# Antibody replacements at the surface of HlyU

The antibody covers a largely polar surface of the Chloroflexota transcriptional activator HlyU, made of neighboring strands, their loops and one face of a helix.

Target sequence: MSFLKKLFGSSEQSQDRDGIYLYIQSNQTGEVIQLRIHRYNDLSRADTGGFYVRKVVVGERGFDRMEAEFTFDRNRQMTSHDISGGKLVEREDYDAYQQQKTADQE

Starting Fv: VH: QVQLVQSGAEVKKPGASVKVSCKASGYTFTYYLMHWVRQAPGQGLEWMGYINPYTGRTKYNEKFRGKATMTSDTSASTAYMELSSLRSDDTAVYYCARLDEGSSFFAYWGQGTTVTVSS VL: DIVMTQSPSTLSASVGDRVTITCKASQDINNELAWYQQKPGKAPKLLISDATKLQSGVPSRFSGSGSGTEFTLTISSLQPDDFATYFCQQSYFFPETFGQGTKLEIK

Modelled complex:
């Protein structure tokens, strides 16, 4: 991740050294959910010498269940993902969703 | 009852553009992605991409990046797909489609819009 | 992209026959597969979702099976209304992809 991307993305995330931030979009509703995975506390060791984590997320709009598994190498870099009910999307998609959600609540 | 009603057939010359509409009813328009699927004559189905009507954001099949532009008008509960720089191989039926509740598959389809590109 | 390969491409059969159409994914797609029926001039109709789940209003002679990379649509006793083209579709990987279709013709 480039230095410039961090400066324009989110100051809270740039200050969070232990967090891995991932974004899942519901296939059904297009709701975008932010996941924070603690780099050291949330990961389980894999037989390959790397790591994995499983997450279950229930969408607020459709009450749809999304199940995700993320795998990481020994340097804690993500190597693959396996998501049911949703797709991995970008921070920009999450920001757009939150902006609209905030406008609706006001 | 969910309904997707598309605009009528179009005949165009190469180089022109066309904008297909898909008017949705029977559900909350902003709560579901709207997908577009194309079917060339005698051919299979190709997923083109979607728009999120809530955010206005789109995702395209790379094959159609630059060819298709997907938009929506939430006040009219209508999705649009514009095809630019039309060529004869853009001749196809274009469908809008929405997923079923609780699944990732298309339960609801528009009737299709035939776009014919001929010299 | 995930390639979905259907076989056969064309199938000739008679009313009352048991027919089987297969769909092979180029990678493991878990159970995220659907079957559609399409008649000429009409939009596709969703028959089966998640490999095995019959859609409401679809006759019980249709069934789906499989997981991972190989999937099967079975029609236990073919009816005249069943002559159509059938497509499988995966939704597990982006972009979503369809099989090339199987045309079921009357013998």
């Amino acid at each position: 991740m480039s230095f410039l991307k961090k400066l324009f993305g989110s100051s809270e995330q740039s200050q969070d050294r232990d967090g891995i931030y991932l974004y899942i979009q519901s296939n059904q509703t297009g709701e975008v959910i932010q996941l924070r995975i603690h780099r050291y506390n949330d990961l389980s060791r894999a037989d390959t010498g790397g790591f994995y984590v499983r997450k279950v997320v229930v969408g607020e709009r459709g009450f749809d269940r999304m199940e995700a598994e993320f795998t990481f190498d020994r340097n804690r870099q993500m190597t693959s993902h396996d998501i049911s009910g949703g797709k991995l999307v970008e921070r920009e998609d999450y920001d757009a969703y939150q902006q609209q959600k905030t406008a609706d609540q006001e | 009852q969910v309904q997707l009603v598309q605009s009528g057939a179009e005949v165009k010359k190469p180089g022109a553009s066309v904008k297909v509409s898909c008017k949705a009813s029977g559900y909350t328009f902003t709560y579901y992605l709207m997908h577009w699927v194309r079917q060339a004559p005698g051919q299979g189905l190709e997923w083109m991409g979607y728009i999120n009507p809530y955010t206005g954001r789109t995702k395209y099949n790379e094959k159609f990046r630059g060819k298709a532009t997907m938009t929506s008008d939430t006040s009219a509960s209508t999705a649009y797909m514009e095809l630019s720089s039309l060529r004869s191989d853009d001749t196809a039926v274009y469908y809008c489609a929405r997923l079923d509740e609780g699944s990732s598959f298309f339960a609801y389809w528009g009737q299709g819009t035939t776009v014919t590109v001929s010299s | 992209d995930i390639v979905m390969t259907q076989s056969p491409s064309t199938l000739s059969a008679s009313v009352g026959d048991r027919v089987t159409i297969t769909c092979k994914a180029s990678q493991d797609i878990n159970n995220e597969l659907a079957w559609y029926q399409q008649k000429p001039g009409k939009a596709p109709k969703l028959l089966i979702s998640d490999a095995t789940k019959l859609q409401s209003g679809v006759p019980s002679r249709f069934s789906g099976s499989g997981s991972g990379t190989e999937f099967t649509l079975t029609i236990s006793s073919l009816q005249p209304d069943d002559f159509a083209t059938y497509f499988c579709q995966q939704s597990y990987f982006f972009p979503e992809t369809f099989g090339q279709g199987t045309k079921l013709e009357i013998k």

All structures and outcomes described here are computed predictions, and none comes from an experiment. Numbering is sequential along each chain. Antibody residues are marked VH or VL, and unmarked residues belong to the target.

At the start, the VH loops cover the stretch from Gln25 to Gly30, the loop residue Arg61 and the helix around Ala96, Tyr97 and Gln100. VL meets the strand residues Asp82 and Lys87. Each design is compared with the parent sequence, the best so far, and only a replacement that improves on it is carried forward.

## 1. Leucine in place of VH Arg57

Predicted binding is improved with leucine in place of VH Arg57, in CDR-H2. The arginine lies against Glu92, Asp93 and Ala96 and forms a salt bridge with Asp93, whereas leucine rests on Ala96 and Gln100. A compact nonpolar group may suit this helix better than a flexible, exposed ion pair. Nearby contacts also shift: VH Asn52 moves its hydrogen bond from the backbone of Gly30 to that of Thr29. VH Leu57 joins the parent sequence.

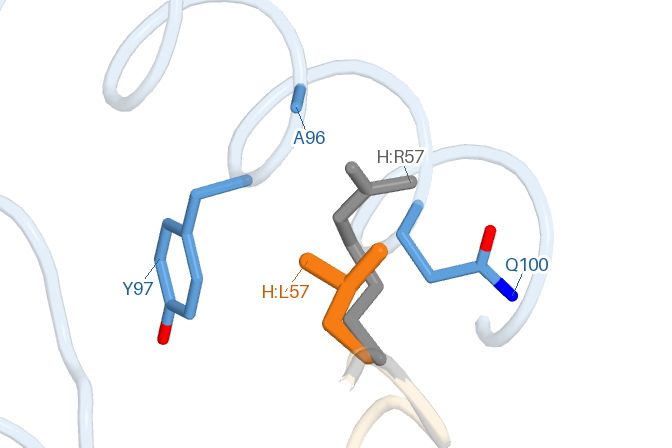
Leucine (orange) in place of VH Arg57 (gray) near target Ala96, Tyr97 and Gln100 (blue), with the old binder overlaid on the new pose. Throughout, dashed lines are the polar contacts of just the one model drawn; the text counts only contacts that most of the models share.

## 2. Aspartate in place of VH Asn52

The calculation strongly disfavors aspartate in place of VH Asn52. This CDR-H2 position trades its hydrogen bond to the Thr29 backbone for a salt bridge with Arg61, and VH Thr30 loses its backbone hydrogen bond to Arg61. Aspartate lacks the amide's hydrogen bond donor, and the new ion pair apparently cannot compensate.

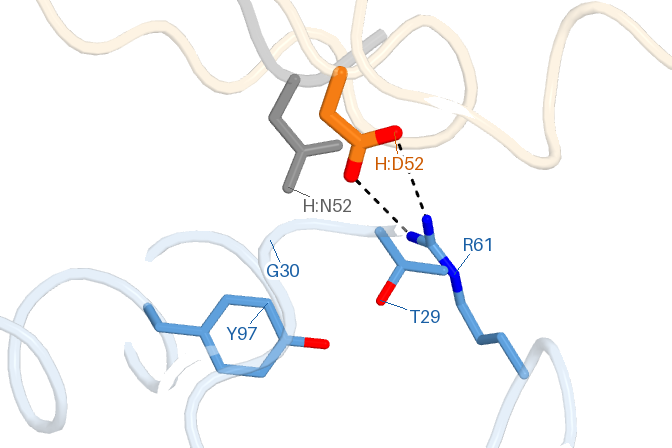
Aspartate in place of VH Asn52, with target Thr29, Gly30, Arg61 and Tyr97.

## 3. Threonine in place of VH Leu57

Threonine in place of VH Leu57 is predicted to destabilize the complex greatly. Leucine covers Ala96 and Gln100, but threonine only grazes Gln100. It is probably too short and polar for this patch of helix.

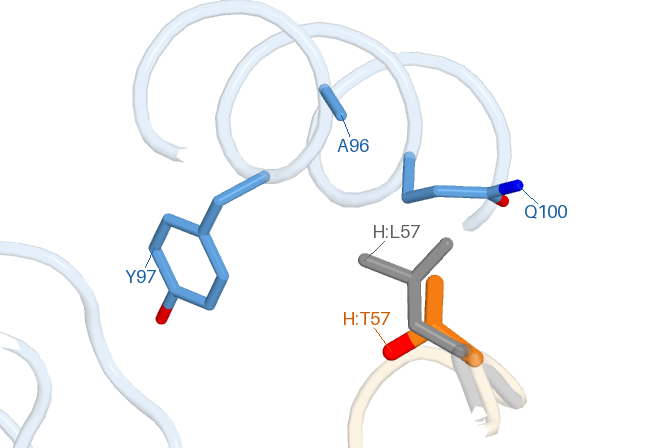
Threonine in place of VH Leu57, beside target Ala96, Tyr97 and Gln100.

## 4. Glycine in place of VH Ser104

With glycine in place of VH Ser104, predicted binding is sharply reduced. The CDR-H3 serine hydrogen bonds to Asn27, and without it the antibody cannot be placed reliably. Loss of the hydroxyl and a looser loop are both plausible causes.

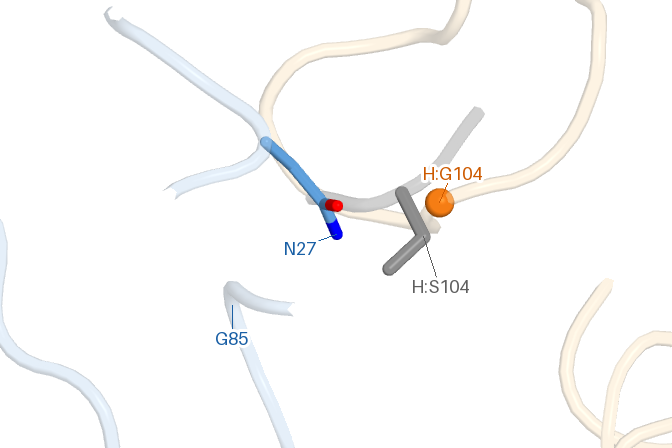
Glycine in place of VH Ser104, with target Asn27 and Gly85.

## 5. Threonine in place of VH Ser104

Threonine in place of VH Ser104 is disfavored by the calculation. Despite keeping a hydroxyl, it loses the hydrogen bond and only brushes Asn27 and Gly86. VL Phe94 also loses contact with Lys87. The added methyl may turn the hydroxyl away from its partner.

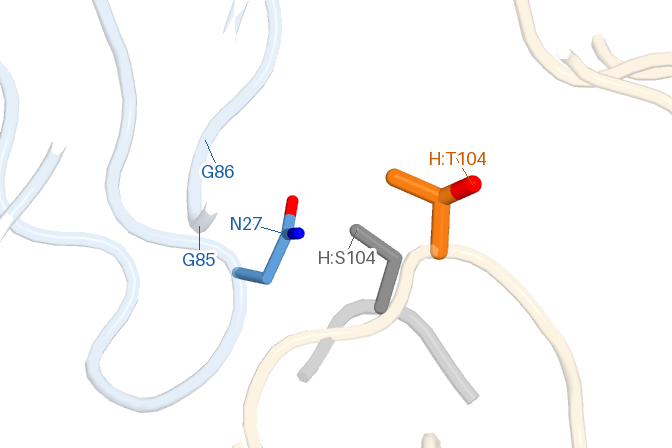
Threonine in place of VH Ser104, near target Asn27, Gly85 and Gly86.

## 6. Phenylalanine in place of VH Leu33

Predicted binding is greatly reduced by phenylalanine in place of VH Leu33. This CDR-H1 leucine sits against Thr29 and Gly30, with its backbone hydrogen bonded to that of Gln28. The variant has no dependable pose, perhaps because a ring is too bulky where the backbones approach so closely.

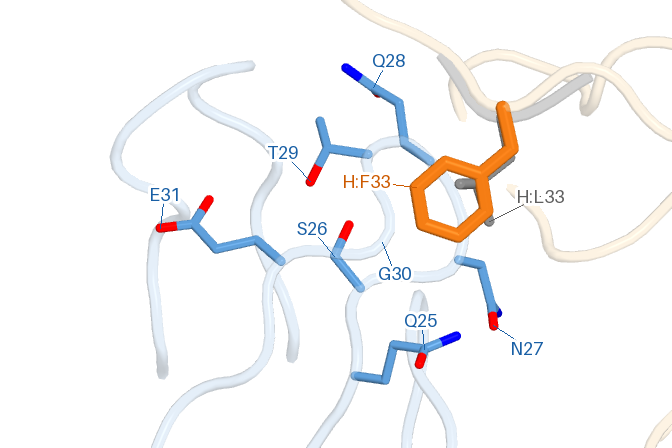
Phenylalanine in place of VH Leu33, overlaid on the earlier pose beside target Gln25 through Glu31.

## 7. Isoleucine in place of VH Leu33

Isoleucine in place of VH Leu33 is heavily disfavored by the calculation. The modelled complex is too uncertain to show whether the contacts with Gln28, Thr29 and Gly30 survive. Isoleucine matches leucine in size but branches nearer the backbone, suggesting that shape matters here.

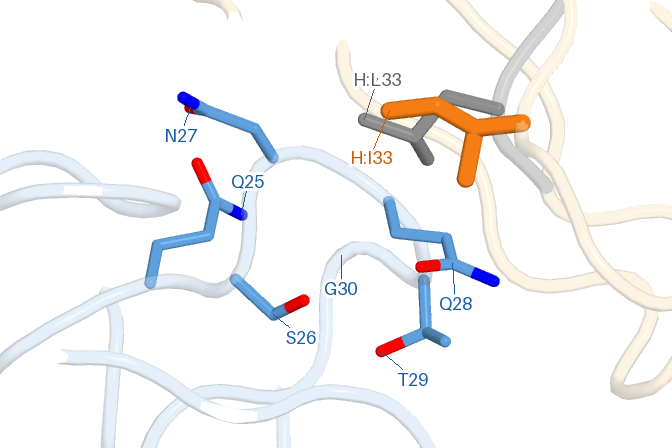
Isoleucine in place of VH Leu33, with target Gln25 through Gly30.

## 8. Isoleucine in place of VH Ser104

Isoleucine in place of VH Ser104 is predicted to destabilize the complex severely, and no trustworthy arrangement emerges. Its side chain cannot supply serine's hydrogen bond to Asn27, and its bulk may crowd this polar site.

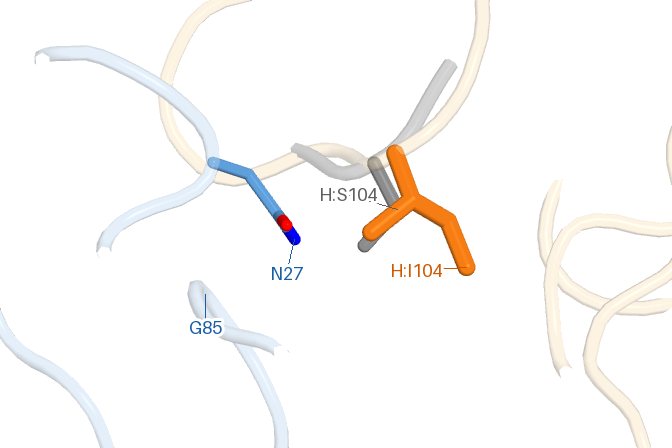
Isoleucine in place of VH Ser104, near target Asn27 and Gly85.

## 9. Threonine in place of VH Tyr50

Predicted binding is reduced with threonine in place of VH Tyr50. The CDR-H2 tyrosine hydrogen bonds to Gln25, while threonine makes no consistent target contact. The ring probably provides the reach that the hydroxyl needs.

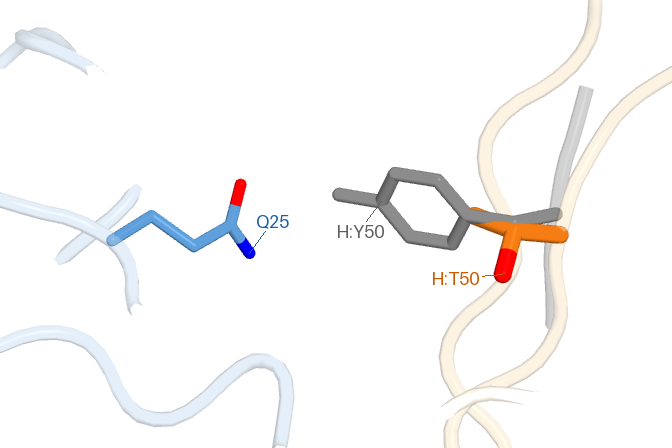
Threonine in place of VH Tyr50, with target Gln25.

## 10. Aspartate in place of VH Thr55

Aspartate in place of VH Thr55 leaves predicted binding essentially unchanged. The CDR-H2 threonine rests on Tyr97 and Gln100, whereas aspartate only skims Asp104. Gains elsewhere, at Gln28 and between VH Leu57 and Tyr97, may offset losses here and at Lys87. The parent sequence keeps threonine.

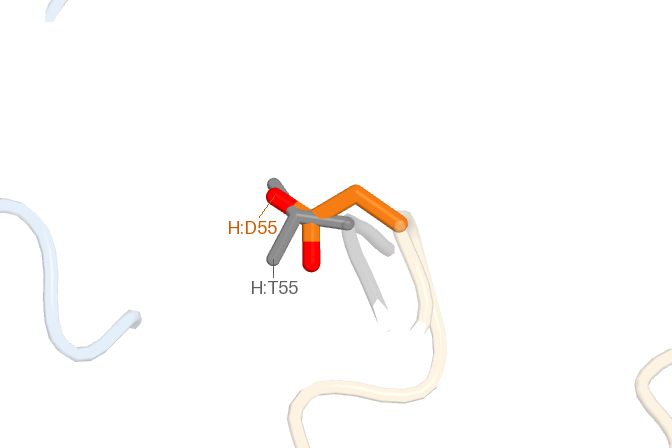
Aspartate in place of VH Thr55, with the old binder overlaid on the new pose.

## 11. Arginine in place of VH Leu99

The calculation strongly disfavors arginine in place of VH Leu99. The CDR-H3 leucine lies against Asn27, and the variant's position on the target is unresolved. A long, charged side chain may be hard to accommodate in the middle of the interface.

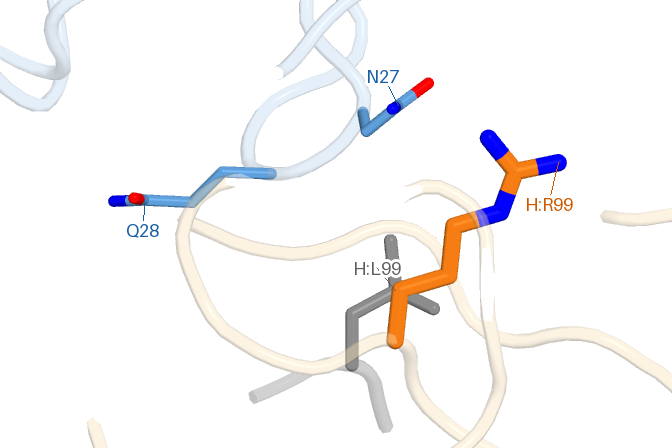
Arginine in place of VH Leu99, near target Asn27 and Gln28.

## 12. Asparagine in place of VH Ser104

With asparagine in place of VH Ser104, predicted binding is greatly reduced. Asparagine hydrogen bonds to Asn27, as serine does, and also presses against it, so the contacts do not explain the loss. Serine's small size may matter alongside its bond.

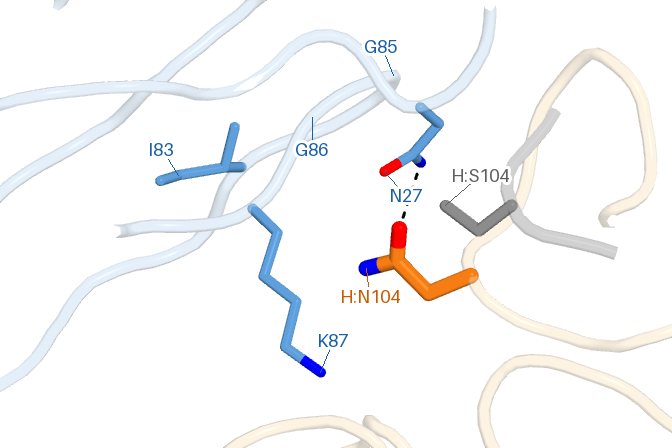
Asparagine in place of VH Ser104, among target Asn27, Ile83, Gly85, Gly86 and Lys87.

## 13. Arginine in place of VH Tyr31

Arginine in place of VH Tyr31 is predicted to stabilize the complex. The CDR-H1 tyrosine leans on Arg61, while the new arginine hydrogen bonds to that residue's backbone. This brings positive charges close together, a cost that the bond may outweigh. VH Arg31 is carried forward.

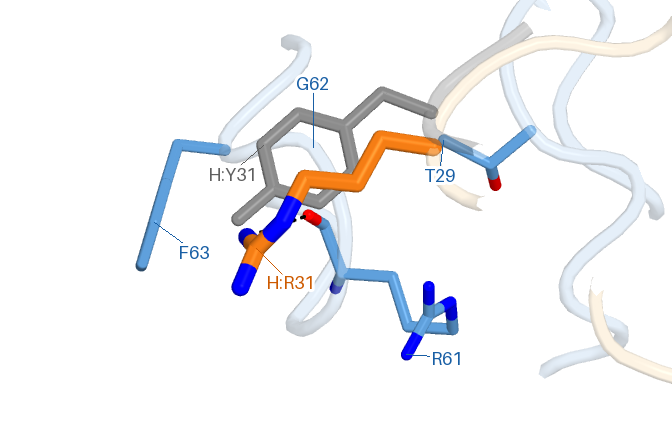
Arginine in place of VH Tyr31, with target Thr29, Arg61, Gly62 and Phe63.

## 14. Lysine in place of VH Leu99

Lysine in place of VH Leu99 reduces predicted binding. Leucine's contact with Asn27 gives way to a positive charge near Lys87. Lost packing and repulsion are likely contributors, consistent with the result for arginine here.

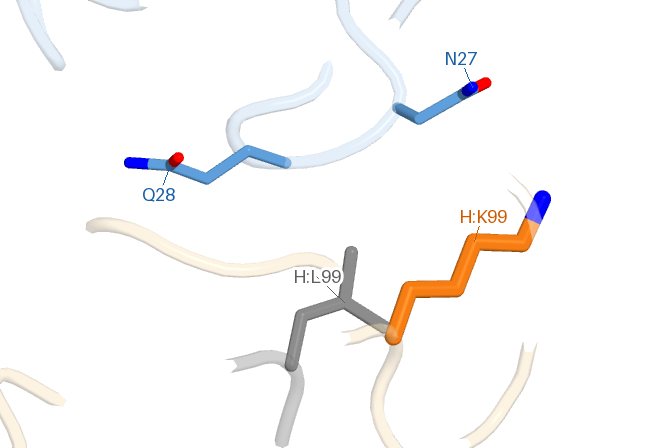
Lysine in place of VH Leu99, beside target Asn27 and Gln28.

## 15. Aspartate in place of VL Phe93

The calculation favors aspartate in place of VL Phe93, in CDR-L3. Both side chains make only marginal contact with Lys87, so direct contact does not explain the gain. Nearby, VL Ser91 gains a hydrogen bond to Lys87, VL Tyr92 gains one to His81, and VL Asn30 settles against Asp82. Aspartate may help by adjusting the loop or attracting Lys87 from a distance. VL Asp93 enters the parent sequence.

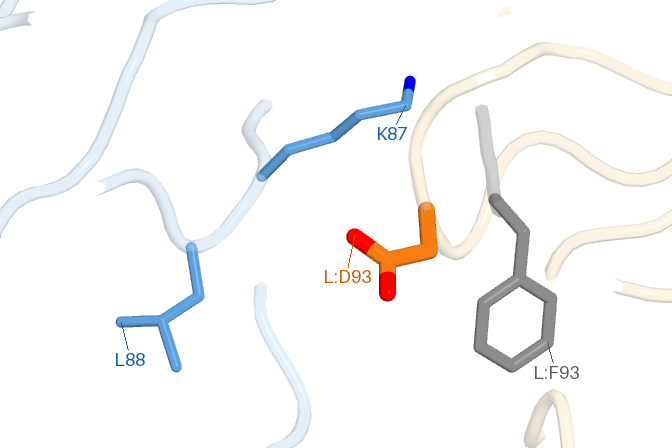
Aspartate in place of VL Phe93, near target Lys87 and Leu88.

## 16. Serine in place of VH Gly102

Predicted binding is about the same with serine in place of VH Gly102. The CDR-H3 glycine only grazes Gln28 in the parent sequence, and serine finds no lasting contact, so little seems to be at stake. Glycine stays.

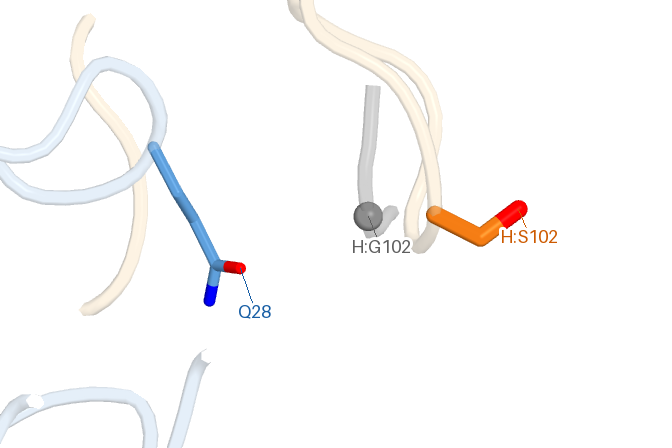
Serine in place of VH Gly102, with target Gln28.

## 17. Glutamate in place of VH Tyr32

Glutamate in place of VH Tyr32 is predicted to destabilize the complex. The CDR-H1 tyrosine lies against Gln28, which glutamate scarcely reaches. A flexible, charged chain is probably a poor substitute for the broad ring.

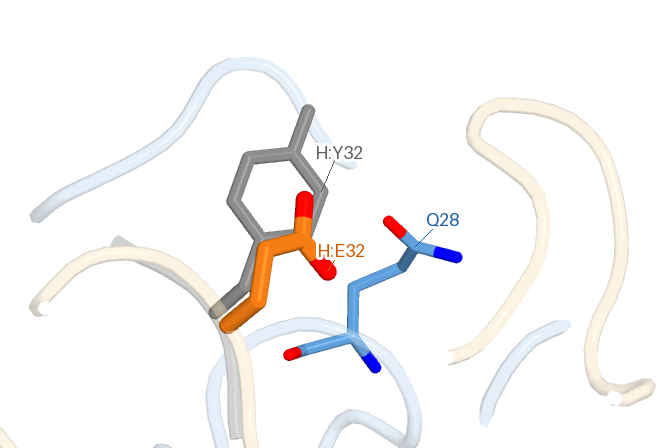
Glutamate in place of VH Tyr32, beside target Gln28.

## 18. Serine in place of VH Leu33

Serine in place of VH Leu33 is strongly disfavored by the calculation, and its contacts cannot be assigned with confidence. It is likely too small and polar to cover Thr29 and Gly30 as leucine does. Larger, smaller and differently branched side chains all fare poorly here.

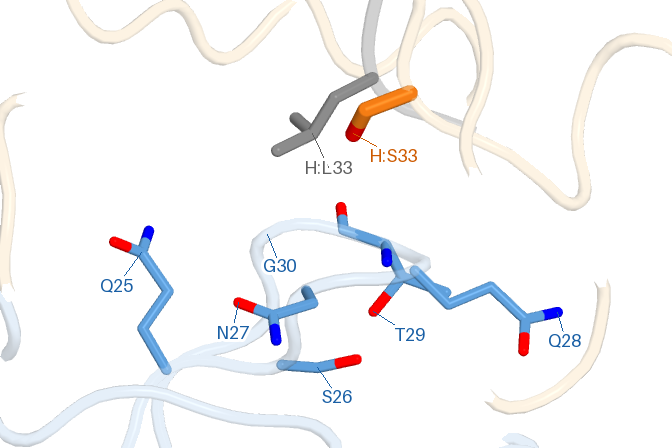
Serine in place of VH Leu33, with target Gln25 through Gly30.

## The resulting design

The best design combines VH Arg31, VH Leu57 and VL Asp93. Its predicted binding is greatly improved over the start, and its interface is modelled with confidence.

Final Fv: VH: QVQLVQSGAEVKKPGASVKVSCKASGYTFTRYLMHWVRQAPGQGLEWMGYINPYTGLTKYNEKFRGKATMTSDTSASTAYMELSSLRSDDTAVYYCARLDEGSSFFAYWGQGTTVTVSS VL: DIVMTQSPSTLSASVGDRVTITCKASQDINNELAWYQQKPGKAPKLLISDATKLQSGVPSRFSGSGSGTEFTLTISSLQPDDFATYFCQQSYDFPETFGQGTKLEIK

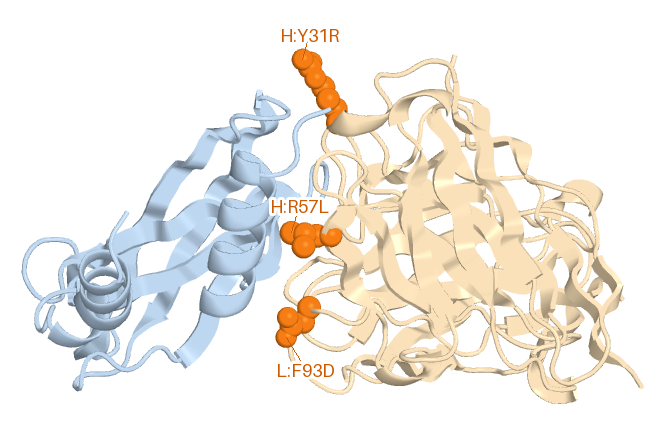
The final complex, with the target pale blue, the binder pale orange and side chains that differ from the start as orange spheres.

## What this target wants from a binder

The predictions favor a close fit around the loop from Asn27 to Gly30. VH Leu33 supplies a particular nonpolar shape, VH Leu99 uncharged packing, VH Ser104 a small hydroxyl and VH Asn52 a neutral amide. Aromatic side chains flank them, with VH Tyr32 on Gln28 and VH Tyr50 reaching Gln25.

Toward the edges, the calculation prefers nonpolar VH Leu57 on the helix, acidic VL Asp93 near Lys87 and VH Arg31 beside Arg61. That arginine's hydrogen bond is absent from the final model, so its advantage is not fully explained. VH Thr55 and VH Gly102 each tolerate the replacement tried.

The predictions argue against reshaping VH Leu33 or VH Ser104, shortening VH Tyr50 or VH Leu57, making VH Leu99 basic, or making VH Tyr32 or VH Asn52 acidic. A new salt bridge or a preserved hydrogen bond does not by itself ensure better predicted binding.